Scientist: The target is a STAS/SEC14 domain-containing protein: MFEKLSESSGNVIGYKAVGKITGADYEKLEPEVEELVKQEGNIRMLLDLEFDSVTAKAMESDLAFGHKFHKNIDKLAIVGDRKWEEWMASMAEKLFAREAKHFHTADINAAWTWLRGN

The starting binder is this nanobody: EVQLVESGGGVVQPGRSLRLSCAASGFVFGYIVMHWVRQAPGKGLEWIGNIDFFGDTDYNPSLKSLVTISRDDSTNTLYLQMNSLRAEDTAIYYCARSGLVPRGDDYEFDSWGKGTLVTVSS

Predicted starting complex, target first:
């Protein structure tokens, strides 16, 4: 599931991915992000990837989510210590956001600072 | 619609090699973990191995010396190369897809092919 992070404010929103990530989790995520885009315009996003597993359907939903919100996400921070988080950040800079960056879990405060800076 | 279609099965002599293919459609193939699984007559399912979207492979230790899994993301095709085939390798071979399981091996397969029969016979 995606848990909204308390550091979220203004046009900056963060989520922690925990446990098993399913397609249904993206169905809950999408309206929240869509409403923030409607209220704030373009947004900045943090994903703290601490999941145990991701279903194949959830992987497809991730791509659809990126395609839907690509032009509305100015900065995307991917936080995690595994090799696919680095890969996802690299791909997201091309596909899912105007700018994307990977941070190790220990550097999550730097990720929030980066999302709020110009 | 997700579709997985295996091919390349048939009757082969012991000691020979065989390459199976799995044609995938209806999803972004390069973003998904792919697996081969087999079922011998009267037996349960046996996991052969997988390949992730980095091209990294993991194999059933009992089959590792026999098989090689590869993928071609430009043609959406998964491959199983089998060498030095034995009569006990007679089975229906299936491809399947899964998501990520970074800290374990308890994969959930949400789509399967119909299988291709390999018979290893003199």
């Amino acid at each position: 599931m995606f848990e909204k992070l308390s550091e979220s404010s203004g046009n900056v929103i963060g989520y922690k991915a925990v446990g098993k990530i399913t397609g249904a989790d993206y169905e809950k995520l999408e309206p929240e992000v869509e409403e923030l885009v409607k209220q704030e315009g373009n947004i900045r996003m943090l994903l703290d990837l601490e999941f145990d597993s991701v279903t194949a359907k959830a992987m497809e939903s991730d791509l659809a989510f990126g395609h839907k919100f690509h032009k509305n996400i100015d900065k995307l921070a991917i936080v995690g210590d595994r090799k696919w988080e680095e890969w996802m950040a690299s791909m997201a800079e091309k596909l899912f956001a105007r700018e994307a960056k990977h941070f190790h879990t220990a550097d999550i405060n730097a990720a929030w600072t980066w999302l709020r800076g110009n | 619609e997700v579709q997985l279609v295996e091919s390349g099965g048939g009757v082969v002599q012991p000691g020979r090699s065989l390459r199976l293919s799995c044609a995938a459609s209806g999803f972004v193939f390069g973003y998904i973990v792919m697996h081969w699984v087999r079922q011998a007559p009267g037996k349960g399912l046996e996991w052969i191995g997988n390949i992730d979207f980095f091209g990294d492979t993991d194999y059933n230790p009992s089959l590792k010396s026999l098989v090689t899994i590869s993928r071609d993301d430009s043609t959406n095709t998964l491959y199983l190369q089998m060498n030095s085939l034995r009569a006990e390798d007679t089975a229906i071979y299936y491809c399947a897809r899964s998501g990520l399981v970074p800290r374990g091996d308890d994969y959930e397969f949400d789509s399967w092919g119909k299988g291709t029969l390999v018979t290893v016979s003199s």

Where do they meet?

Colleague: Every structure and binding outcome here is computed, not measured. Numbering runs sequentially along each chain. Binder Tyr31 in CDR1, Phe53 and Phe54 in CDR2, and Leu100 and Pro102 in CDR3 cover a hydrophobic, largely helical patch around target Met59, Trp84 and Trp87. Binder Asp56, Arg97 and Glu108 form salt bridges with target Lys83, Glu60 and Lys20, respectively.

Scientist: Does the nanobody bind better with F54N and D56N?

Colleague: No, far worse than the start, by prediction, and no reliable pose emerges. The asparagines replace a ring lying against target Lys83 and Trp87 and the charge pairing with that lysine. Either loss could matter.

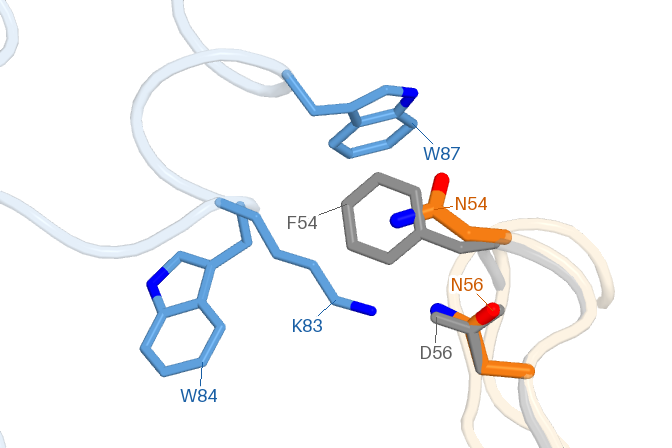
F54N and D56N overlaid on the earlier pose near target Lys83 and Trp87, with old side chains gray, new ones orange and target residues blue. Only one of the repeated predictions is pictured each time, with dashes for its possible hydrogen bonds; only those that persist from model to model count as bonds in the text.

Scientist: What's the verdict on R97S and G99T?

Colleague: Unfavorable: much weaker predicted binding, without a dependable pose. Serine gives up the bridge to target Glu60, while threonine may crowd target Val54 through Ala56.

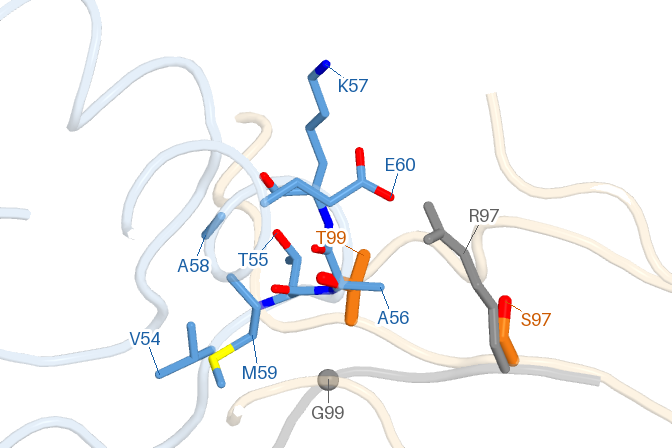
R97S and G99T overlaid near target Val54 through Glu60.

Scientist: Would S98D and D110G bind differently from the incumbent, our best so far?

Colleague: Yes, far more weakly in the prediction. Both original CDR3 residues only graze the target around Ala56, and the mutant's placement is uncertain, so contacts don't explain it.

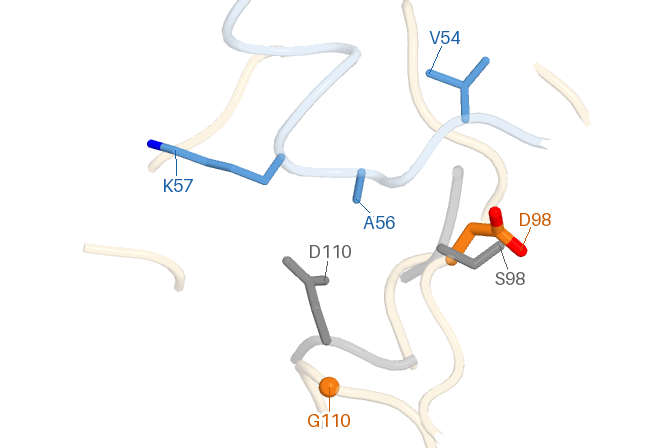
S98D and D110G overlaid near target Ala56 and Lys57.

Scientist: Judge V101L with P102I: does binding drop?

Colleague: Yes, predicted binding drops steeply, leaving no credible pose. Binder Pro102 rests against target Phe51, Arg82 and Trp84, and its ring may also hold CDR3 in shape.

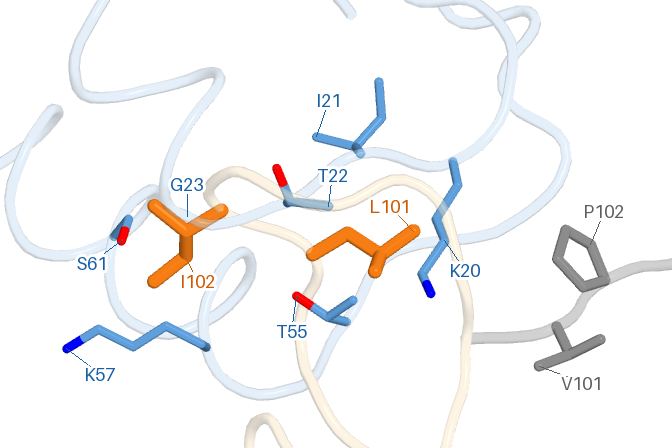
V101L and P102I overlaid near target Lys20, Thr55 and Lys57.

Scientist: Is binding better with F54I and L100F?

Colleague: Yes, it is predicted to be better, and this becomes the incumbent. Binder Ile54 keeps its predecessor's contacts and adds target Trp84. Binder Phe100 retains the backbone hydrogen bond to target Val54 and also reaches target Phe51. Together they plausibly fill the patch more completely.

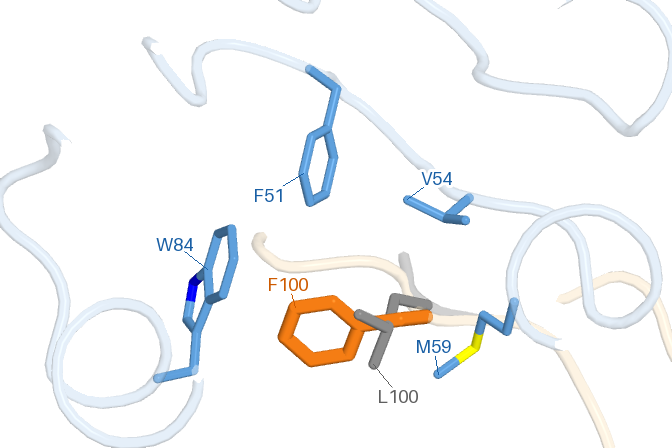
L100F with target Phe51, Val54, Met59 and Trp84.

Scientist: What's the verdict on S98F and R103H?

Colleague: Unfavorable: far weaker computed binding, with no settled pose. Removing a like charge near target Arg82 should help, so the bulk replacing binder Ser98 is a possible cause.

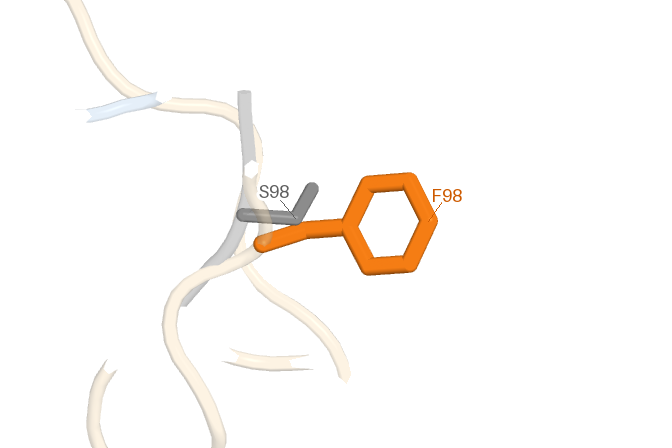
S98F overlaid, with no target residue close enough to draw.

Scientist: Would F53N and V101A alter binding?

Colleague: Yes, modelled binding is far weaker, and the pose is unresolved. Binder Phe53 nestles against target Met59, Trp84 and Trp87, nonpolar neighbors that probably suit asparagine poorly.

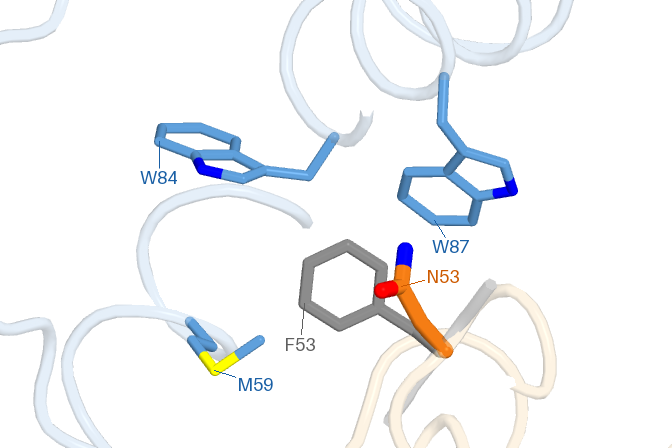
F53N overlaid near target Met59, Trp84 and Trp87.

Scientist: Does binding drop with F53Y and F100Y?

Colleague: Yes, sharply, in a prediction lacking a reliable pose. Both phenylalanines touch target Met59 and Trp84, where added hydroxyls might be buried without hydrogen-bond partners.

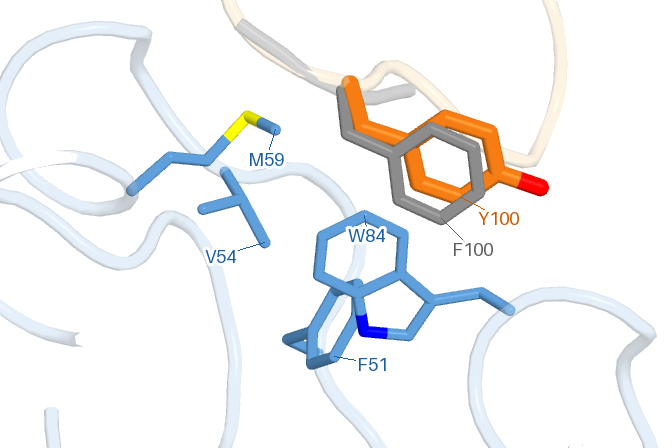
F100Y with target Phe51, Met59 and Trp84.

Scientist: Do G99V and V101T improve binding?

Colleague: No, it is expected to be far worse. The mutant has no trustworthy placement, but binder Gly99 skims target Val54 through Ala56, suggesting little room for a branched side chain.

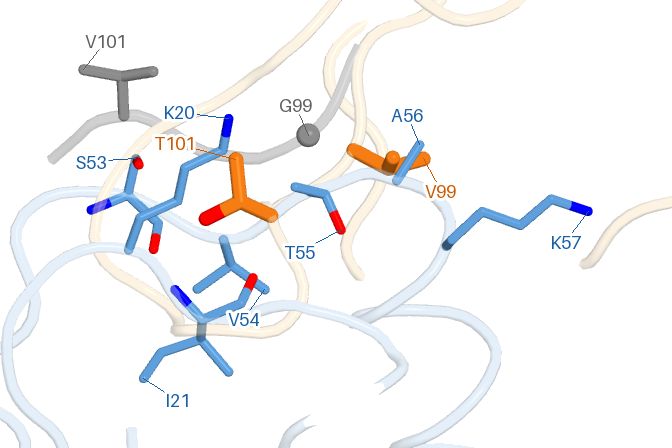
G99V and V101T overlaid near target Ser53 through Lys57.

Scientist: What's the verdict on Y31F and I32A?

Colleague: Favorable: stronger predicted binding, and a new incumbent. Yet binder Phe31 lacks the hydrogen bond to target Asp62, and binder Ala32 scarcely reaches target Met59. Binder Asp110 gains contact with target Ala56, but the contacts don't readily explain the improvement.

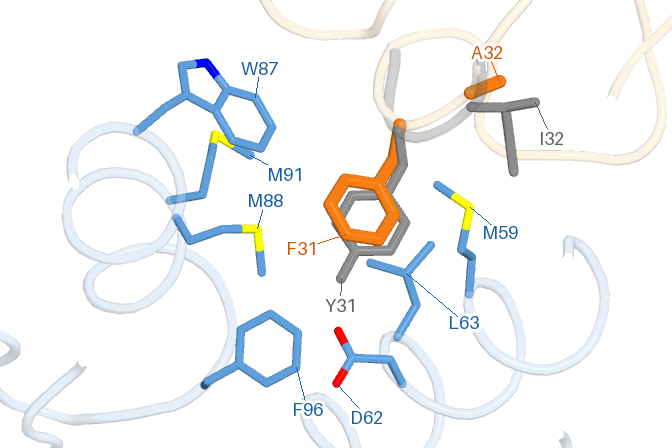
Y31F and I32A with target Met59, Asp62 and Trp87.

Scientist: Would F31Y and E108D make any difference?

Colleague: Yes, computed binding is stronger, so both carry forward. Binder Tyr31 regains its hydrogen bond to target Asp62 and adds target Met91, while the shorter binder Asp108 loses the bridge to target Lys20. The tyrosine's gains may outweigh that loss, though neither change is isolated.

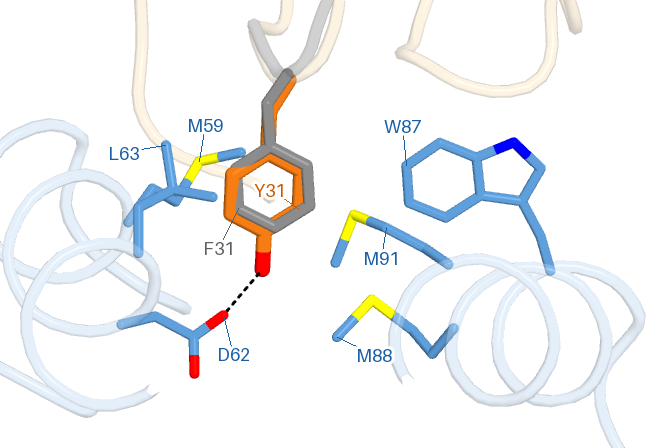
F31Y with target Asp62, Trp87 and Met91.

Scientist: Judge G30K with I54V: does binding drop?

Colleague: Yes, heavily, by prediction. Binder Val54 retains only target Trp87, and binder Lys30 finds no steady partner. The pose shifts, and binder Tyr31 loses target Met59 and Asp62. Valine may be too small here.

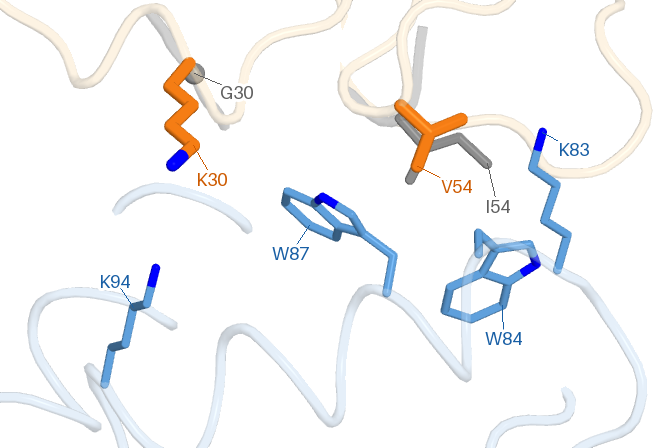
G30K and I54V with target Lys83, Trp84, Trp87 and Lys94.

Scientist: Is binding better with I54D and R103G?

Colleague: No, it is modelled as far worse. Binder Asp54 and Asp52 gain bridges to target Lys83, but the former loses target Trp84, and binder Gly103 makes no lasting contact. Charge pairing seemingly cannot replace hydrophobic packing, though glycine might also loosen CDR3.

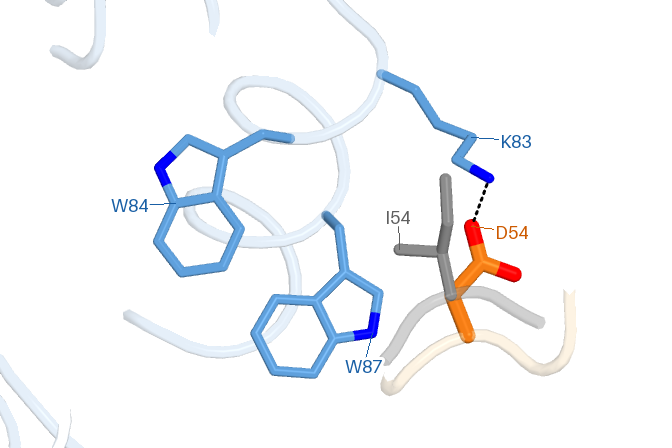
I54D with target Lys83, Trp84 and Trp87.

Scientist: And the verdict on I54T and R97L?

Colleague: Unfavorable: much weaker predicted binding, with no clear pose. Threonine brings polarity beside the target's tryptophans, and leucine cannot pair with target Glu60. Both could contribute.

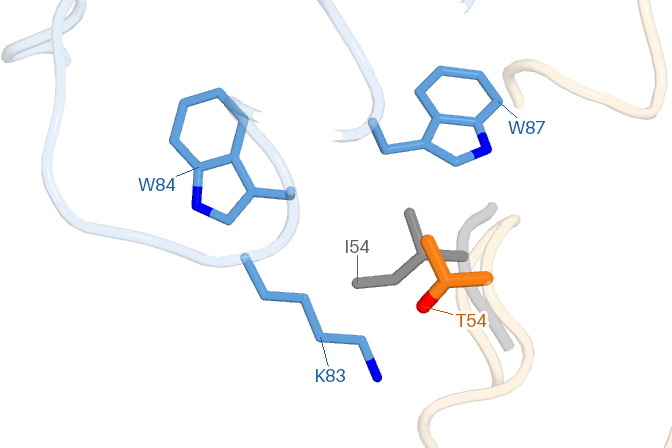
I54T overlaid near target Lys83, Trp84 and Trp87.

Scientist: Would F27M and D56S bind differently from the incumbent?

Colleague: Yes, more weakly, as computed. Serine forfeits the bridge to target Lys83, perhaps the larger cost, since binder Phe27 only brushes target Glu60. Binder Tyr31 also loses target Trp87 and Met88.

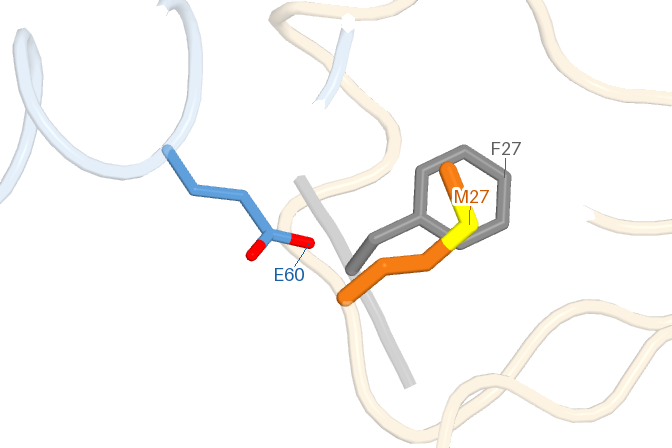
F27M with target Glu60.

Scientist: Does binding drop with G99E and D108Y?

Colleague: Yes, predicted binding plunges, and the pose is uncertain. Both original residues lightly touch target Thr55, so larger replacements may crowd that loop.

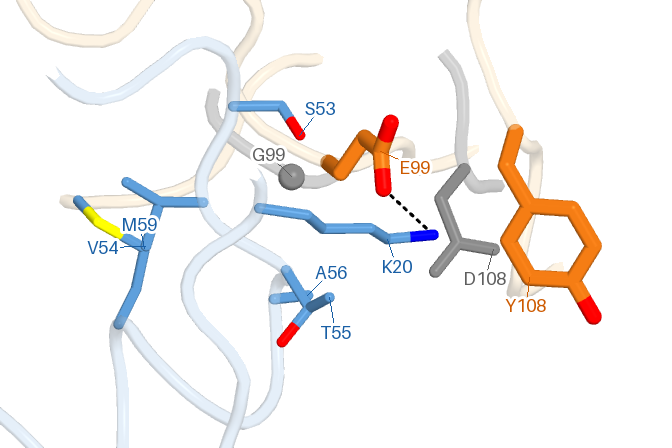
G99E and D108Y with target Lys20, Thr55 and Ala56.

Scientist: Does G99E with F100P improve binding?

Colleague: No, the prediction is far worse, without a convincing pose. Besides any crowding from glutamate, proline removes the aromatic ring and the backbone NH, potentially breaking the hydrogen bond to target Val54.

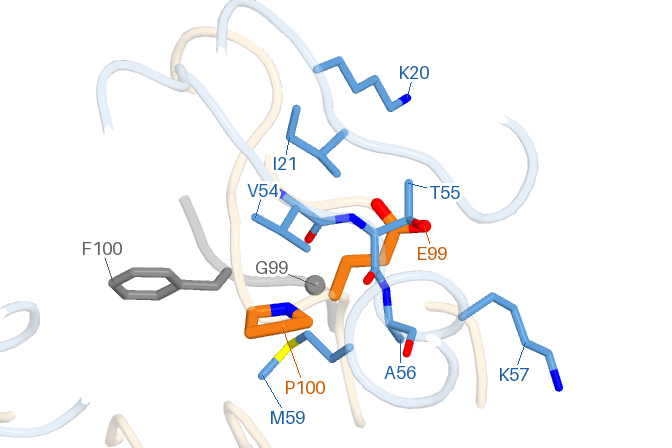
G99E and F100P overlaid near target Val54 and Met59.

Scientist: What's the verdict on G99A and V101L?

Colleague: Unfavorable: far weaker modelled binding, with no firm placement. The originals' slight contacts, around target Asp52 through Ala56, explain little. CDR3 may need glycine's backbone freedom, or tolerate leucine poorly.

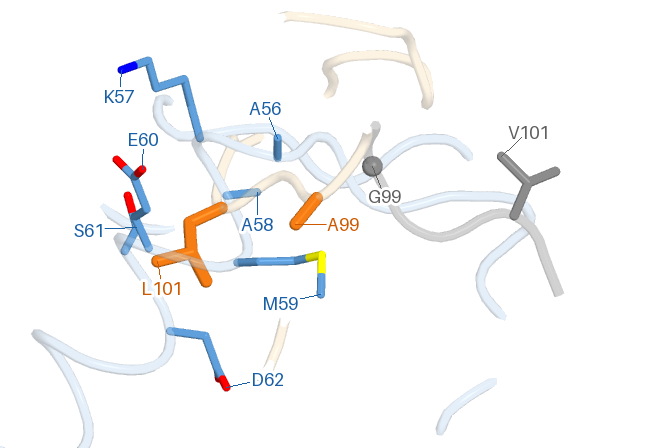
G99A and V101L overlaid near target Ala56 through Asp62.

Scientist: Would F100D and D108K alter binding?

Colleague: Yes, it is predicted to weaken greatly, with no dependable pose. Aspartate replaces a ring among target Phe51, Met59 and Trp84, probably a costly place for charge, while lysine may repel target Lys20.

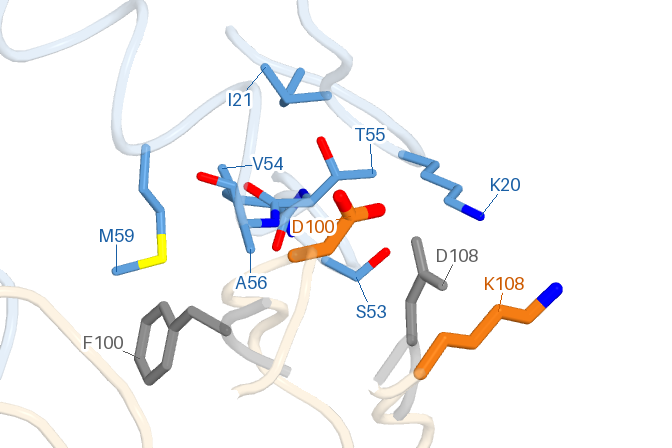
F100D and D108K overlaid near target Lys20, Val54 and Met59.

Scientist: Which design ranks best overall?

Colleague: The one carrying I32A, F54I, L100F and E108D, which has a confidently modelled interface and is predicted to bind far better than the start: EVQLVESGGGVVQPGRSLRLSCAASGFVFGYAVMHWVRQAPGKGLEWIGNIDFIGDTDYNPSLKSLVTISRDDSTNTLYLQMNSLRAEDTAIYYCARSGFVPRGDDYDFDSWGKGTLVTVSS

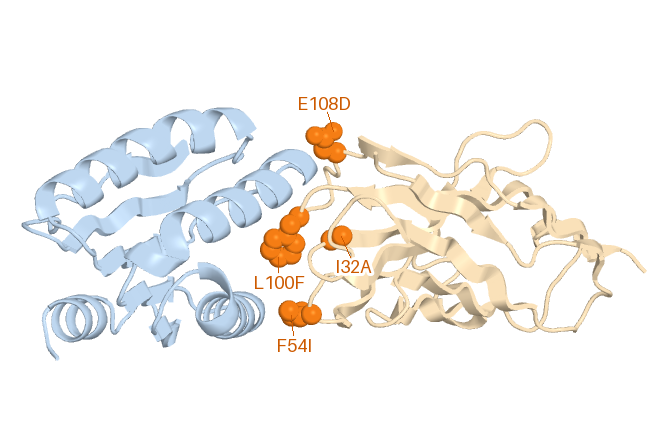
The final complex, target pale blue and binder pale orange, with side chains differing from the start as orange spheres.

Scientist: What does this target want from a binder?

Colleague: Changes come in pairs, so individual preferences are inferences. The predictions favor hydrophobic coverage of target Phe51, Met59, Trp84 and Trp87 by binder Phe53, Ile54, Phe100 and Pro102, plus the backbone hydrogen bond to target Val54. They favor an aromatic at binder position 31, where tyrosine also reaches target Asp62, and accept alanine beside it. They also favor keeping the salt bridges from binder Asp56 and Arg97, whereas the one to target Lys20 looks dispensable. They disfavor polar or charged replacements in the hydrophobic patch, shrinking binder Ile54, and enlarging binder Ser98 or Gly99.